# Editing a minibinder against a bacterial GIY-YIG nuclease family protein

Target, a GIY-YIG nuclease family protein: MAETTIKMEFEGYWRDVNSGGIPSASGVYSVYAATHDAREKTVDLKRLLYIGEAADVGDRIRNHERRADWTRQLRTGEVLCFAIGRVASTIRNRAEAALIFKHQPPLNTSCTEEFKYDRTTMSLSGQCALLTTYFTVERTHRAAWR

Starting binder: MSRRVEANDEPAYWRVEYRGREYVFRAEPGVSWDEFKAAVRAYFGLGPDSDEVRFRHLPLSDLRASYNVIPIRPRR

A model of the two together, with the target as the first chain:
Amino acid sequence: MAETTIKMEFEGYWRDVNSGGIPSASGVYSVYAATHDAREKTVDLKRLLYIGEAADVGDRIRNHERRADWTRQLRTGEVLCFAIGRVASTIRNRAEAALIFKHQPPLNTSCTEEFKYDRTTMSLSGQCALLTTYFTVERTHRAAWR
Amino acid sequence: MSRRVEANDEPAYWRVEYRGREYVFRAEPGVSWDEFKAAVRAYFGLGPDSDEVRFRHLPLSDLRASYNVIPIRPRR
């Protein structure tokens, strides 16, 4: 696919107990370890754990088969917390790959060692804490590697 | 830079189909997804794993004032 710029606005931040409120949307989602301040209605985002994609991010988050893996990364007093970035299905995998390659979340195993798309520029806005908001990822030269 | 951010604690709305009728339930903040599903089933007198109800997220843009909204609150 030719080089392109992908703009995404992120929504968040849902604690796991509020995952029922995450909308049904095509997009990318971010999984965080966080602590919650109930009086201030804030979360302190400690670490980015995982980036994923789905045709329905709300459903994927609520029913994710790897949820136990995310929970194991939590320290005492931490909860899972989520944000989503809506993106059309035709570029969703490319957006996810660029975000994973750039940020290297510890629980991701795919898209971490190579970027298989043409030059991709990501421009993020909204609730995208711990994400670099503007960056470019270049196609890796896999033909020379074996 | 600051990592402390506002939490999204808005109630969530769900369209629930039971025996050919549709209902609108509101999950208050702090009700887990599993708790919400169990409470909806209990509302209809069903066991916690019953397959007689279907859940569909109701976006705020589709919410109507005429809906009879049934709230589900956290147990604590």

Nothing here is measured: all structures and outcomes are computed predictions.

## The first strand and nearby loops

Problem: With the binder edit R3→V, is predicted binding tightened or loosened?

Solution: Seemingly neither, so the starting design remains the incumbent, the best so far. Both residues pair their first-strand backbone with target L45. Valine adds a backbone hydrogen bond to target D44 and packs against A129, to no evident benefit.

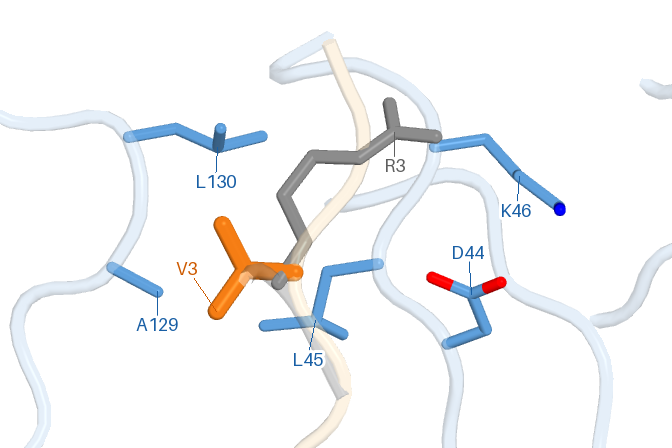
R3→V near target D44, L45 and A129, with the old side chain gray, the new one orange and target residues blue. In every panel, a dashed line is a polar contact in that particular model; the description keeps to bonds found in a majority of the models.

Problem: What verdict would you give N8→I with S32→V?

Solution: Unfavourable; predicted binding falls. In the loops, I8 keeps asparagine's backbone bond to target Y13, extends its packing from W14 to G12 and Y13, and gains a backbone bond to N18. V32 rests on target V17, which serine only grazes. These added contacts do not explain the decline, and neither edit is tested alone.

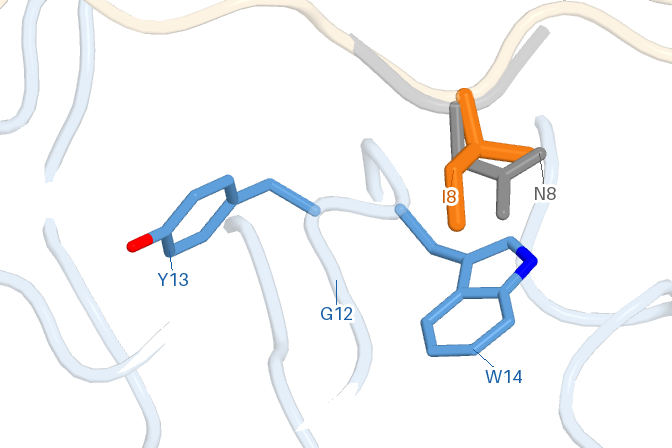
N8→I beside target G12, Y13 and W14.

Problem: True or false: with P29→I, the binder is expected to bind less well than the incumbent.

Solution: True. Isoleucine packs against target N18, which the loop proline only brushes. Elsewhere, binder A12 gains target G20 and binder W33 bonds to N63, but binder H57 loses P23. Replacing the rigid proline may shift how the binder sits.

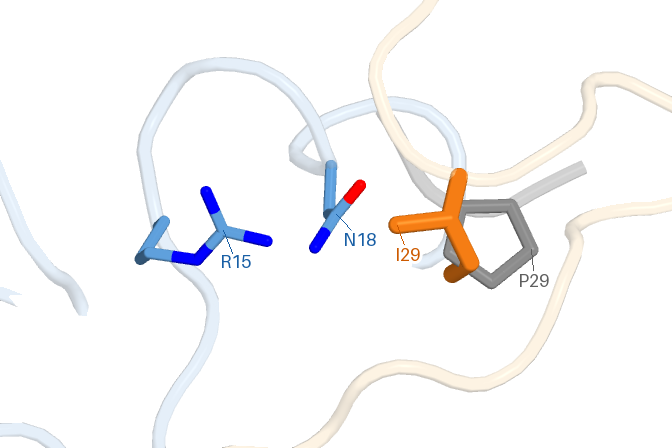
P29→I near target R15 and N18.

Problem: Is the A7→L variant predicted to bind worse than the incumbent?

Solution: Yes, worse. This loop position keeps its backbone bond to target K41, while leucine adds packing against Y13, R15 and K41 through V43. Binder R3 also gains a backbone bond to target D44. Leucine may be too bulky to fit comfortably here.

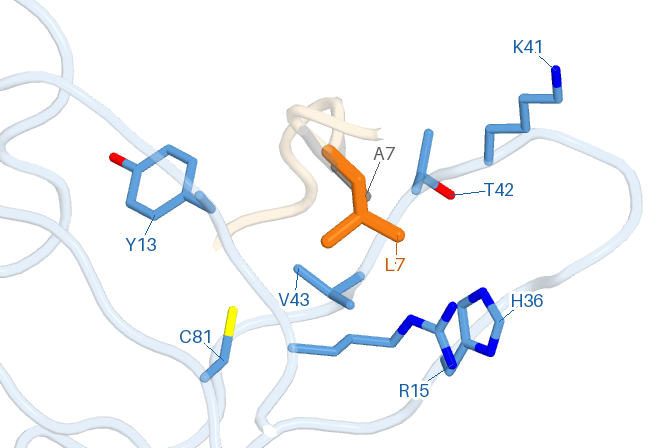
A7→L among target Y13, R15, K41, T42 and V43.

## The sheet face and the flanking loops

Problem: Could you check whether the H57→F version is a better binder than the incumbent?

Solution: It is predicted to be far better, and becomes the incumbent. Histidine, on the fourth strand, packs only against target P23, whereas phenylalanine covers G21 through S24. A nonpolar ring probably suits the exposed backbone and proline of this stretch.

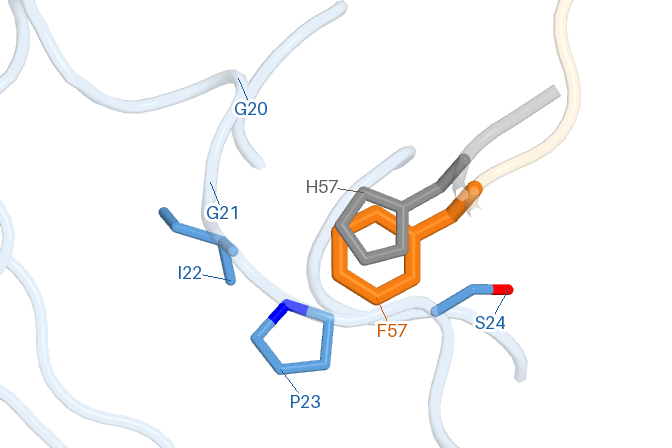
H57→F against target G21, I22, P23 and S24.

Problem: Does V31→E improve predicted binding?

Solution: No, it is far worse. Either loop residue makes only glancing contact with target V17, so the contacts offer no explanation. Valine may support the binder's own structure in a way a charged side chain cannot.

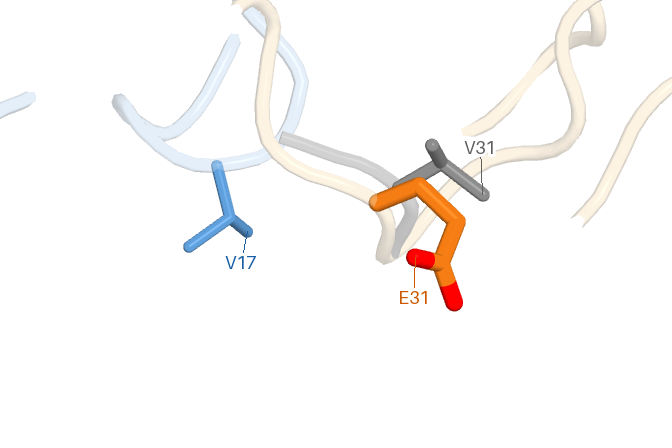
V31→E near target V17.

Problem: With R3→V and Y67→D together, is modelled binding tightened or loosened?

Solution: Tightened, by the look of it, and both edits join the incumbent. V3 again adds the backbone bond to target D44 and packing on A129. Loop position 67 has no lasting target contact before or after. R3→V alone is neutral in the first step, but that design lacks F57, so the credit cannot be assigned.

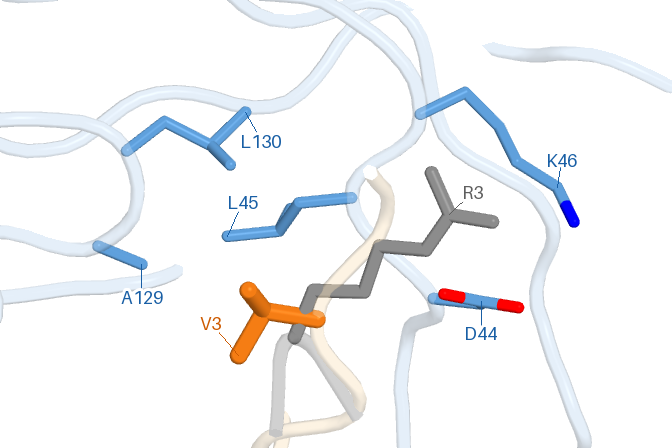
R3→V beside target D44, L45 and A129.

Problem: What verdict would you give E10→R?

Solution: Neutral; predicted binding is flat, and the incumbent stays. Neither residue at this loop position holds a contact with the target, which may be why the charge reversal is tolerated.

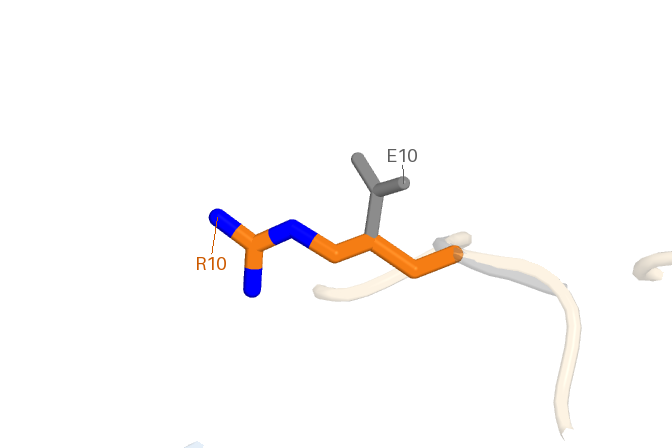
E10→R, with no target residue close enough to draw.

Problem: True or false: with A27→I, the binder is expected to bind less well than the incumbent.

Solution: False; it is predicted to bind better, and the edit is kept. Alanine on the third strand makes no stable target contact, but isoleucine reaches G20. Packing on target G21 passes from binder F57 to A12. The larger nonpolar group plausibly fills space over a glycine, which has no side chain of its own.

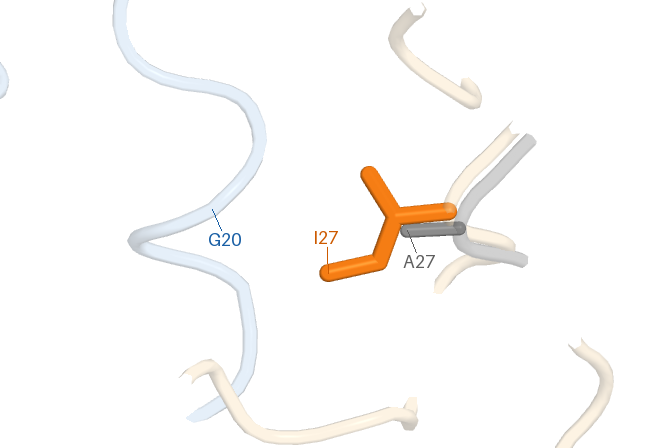
A27→I beside target G20.

Problem: Is the variant with E6→R and W33→F predicted to bind worse than the incumbent?

Solution: No, they are comparable, and neither edit is kept. On the first strand, R6 skims target Y13, K41 and T42 as glutamate does, plus E40. In the first helix, F33 retains tryptophan's packing on target R62 and adds G20. Either aromatic ring may serve against that arginine.

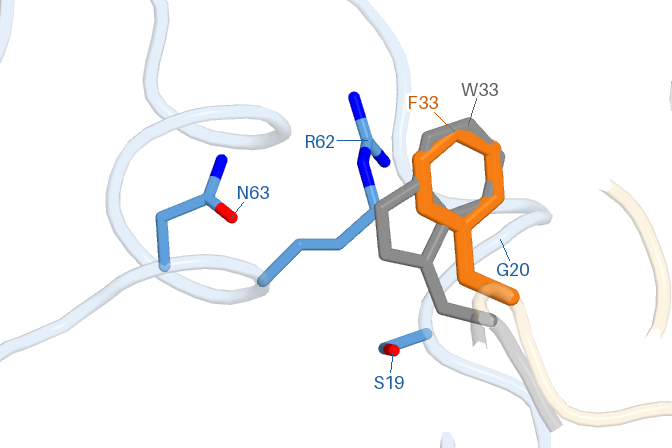
W33→F near target G20 and R62.

## The strand pairing and its surroundings

Problem: Would you say the version with V3→I and V31→Q is a better binder than the incumbent?

Solution: No, it is predicted to be poorer, and is set aside. I3 keeps the backbone bonds to target D44 and L45 but packs on L130 instead of A129. Q31 still only grazes target V17, and binder F57 regains G21. A polar residue at 31 again accompanies a loss, though either edit could be responsible.

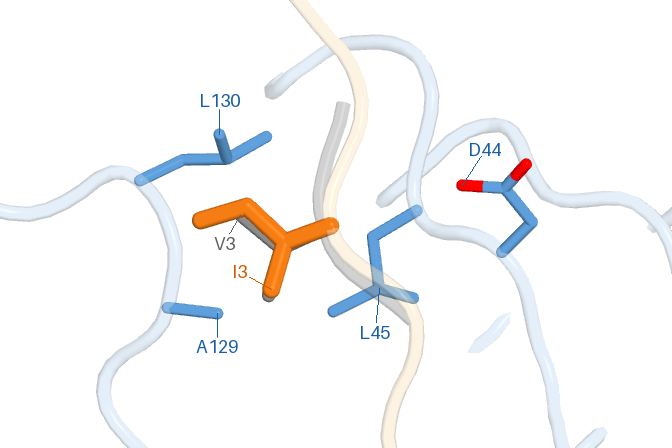
V3→I near target D44, L45, A129 and L130.

Problem: Do R4→H and F57→H improve predicted binding?

Solution: No, it is far worse. On the first strand, arginine bonds to and packs on target T42; H4 adds hydrogen bonds to E40 and D44 and packing on D44. However, binder S2 and V3 lose their bonds to D44, while V3 picks up L130. H57 retreats from target I22 and S24 to P23 alone. Undoing the earlier gain at 57 probably contributes, although H4 may too.

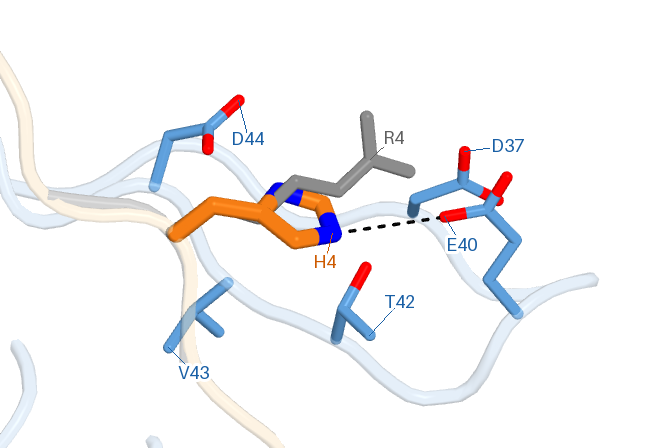
R4→H beside target E40, T42 and D44.

Problem: With D9→K, is predicted binding tightened or loosened?

Solution: Loosened, it appears. The loop aspartate forms a salt bridge with target R15 and a hydrogen bond with N18. Lysine loses both and merely brushes target K41. A positive charge seems ill suited to these basic neighbours.

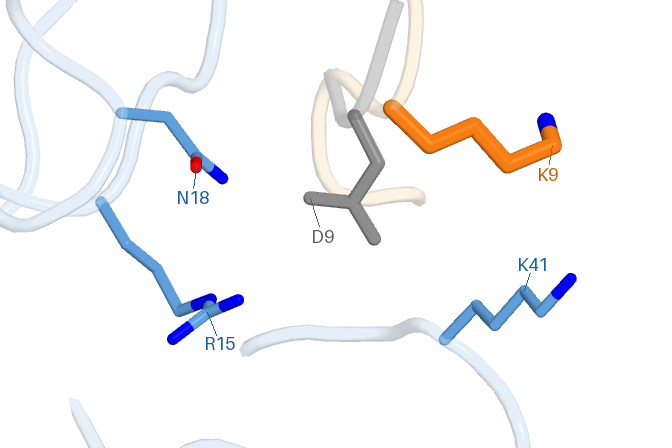
D9→K near target R15, N18 and K41.

Problem: What verdict would you give A12→R?

Solution: Strongly unfavourable; predicted binding drops sharply. Arginine keeps this second-strand position's packing on target G21, adding a hydrogen bond to its backbone and a salt bridge to E11. Those gains do not account for the result. Perhaps a long, charged side chain crowds a spot where alanine fits closely.

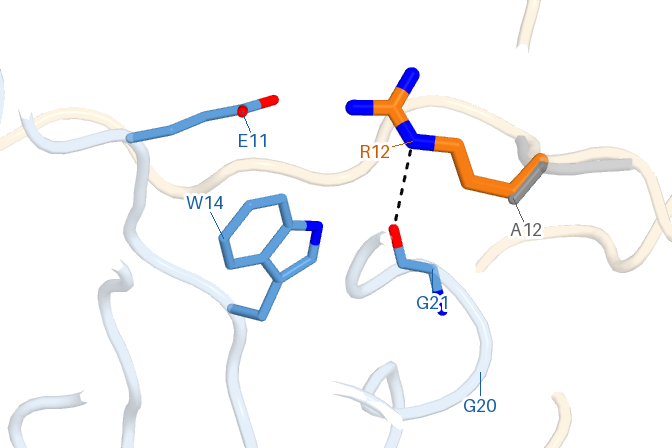
A12→R near target E11 and G21.

Problem: True or false: with R4→N and F57→Q, the binder is expected to bind less well than the incumbent.

Solution: True. N4 engages target D44 as well as T42, but binder V3 loses its backbone bond to D44. Q57 hydrogen-bonds to the backbone of target I22 and S24 and still packs on P23 and S24, giving up packing on I22. Polar bonds may be a poor substitute for the ring, though the edits are not separated.

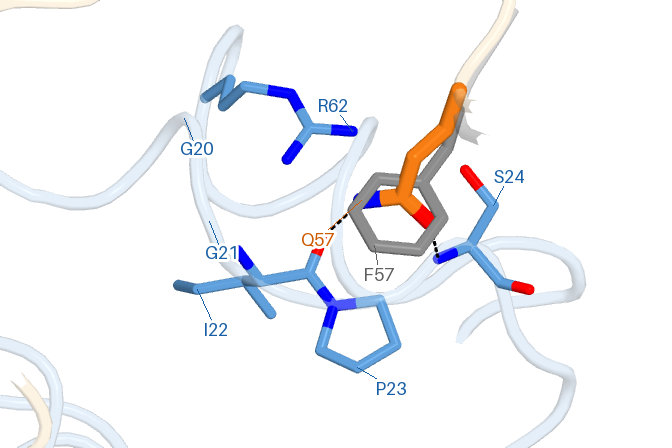
F57→Q against target I22, P23 and S24.

Problem: Is the variant with M1→K and R4→Y predicted to bind worse than the incumbent?

Solution: Yes, worse. At the binder's tip, methionine lightly touches target K46 and L130, and lysine only L130. Y4 moves its hydrogen bond and packing from target T42 to D44. Losing the T42 contact could matter, but so could placing a lysine near target K46.

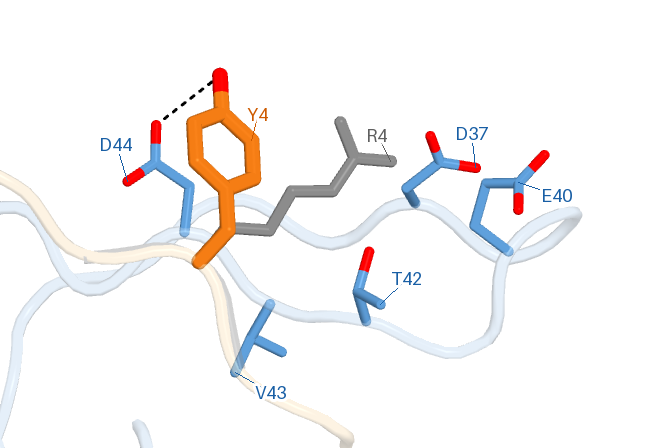
R4→Y beside target T42 and D44.

Problem: Could you check whether A7→V with P29→A makes a better binder than the incumbent?

Solution: The two designs are on par in the prediction, so the incumbent stays. V7 keeps the backbone bond to target K41 and packs on R15 and K41 through V43, without reaching Y13 as leucine does. A29, like proline, only grazes target N18. These loops may accept smaller replacements more readily than the earlier leucine and isoleucine.

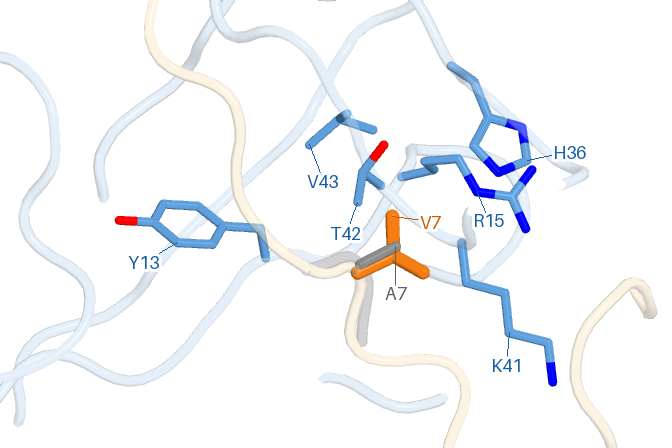
A7→V among target R15, K41, T42 and V43.

## The whole interface

The best design carries R3→V, A27→I, H57→F and Y67→D, and is predicted to bind far better than the start.

Its sequence: MSVRVEANDEPAYWRVEYRGREYVFRIEPGVSWDEFKAAVRAYFGLGPDSDEVRFRFLPLSDLRASDNVIPIRPRR

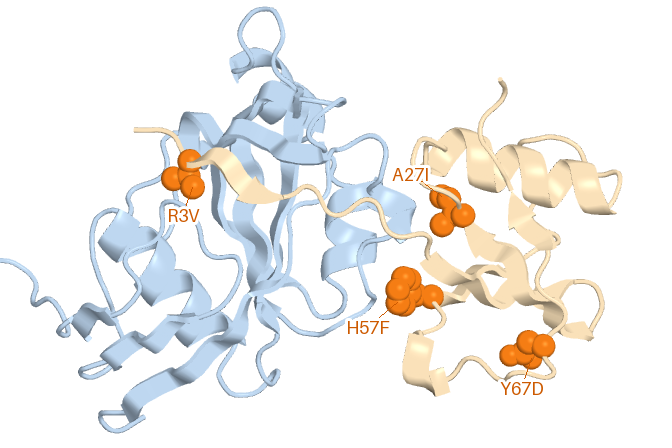
The final complex, with the target pale blue, the binder pale orange and the changed side chains as orange spheres.

The predictions favor nonpolar cover for target G20 through S24, above all phenylalanine at binder 57, supported by isoleucine at 27 and a small alanine at 12. They retain backbone pairing of binder V3, V5 and A7 with the target strand from K41 to L45, with binder R4 against T42. V3 and D67 help as a pair. Binder N8 holds target Y13 and W14, an acidic D9 suits target R15 and N18, and the aromatic binder residues 14 and 33 rest on target R62.

The predictions disfavor leucine at binder 7, lysine at 9, arginine at 12, isoleucine at 29 and glutamate at 31. Every variant replacing R4 or F57 also fares worse, though always with a second edit. Extra contacts alone are a poor guide, since several designs gain them while predicted binding falls.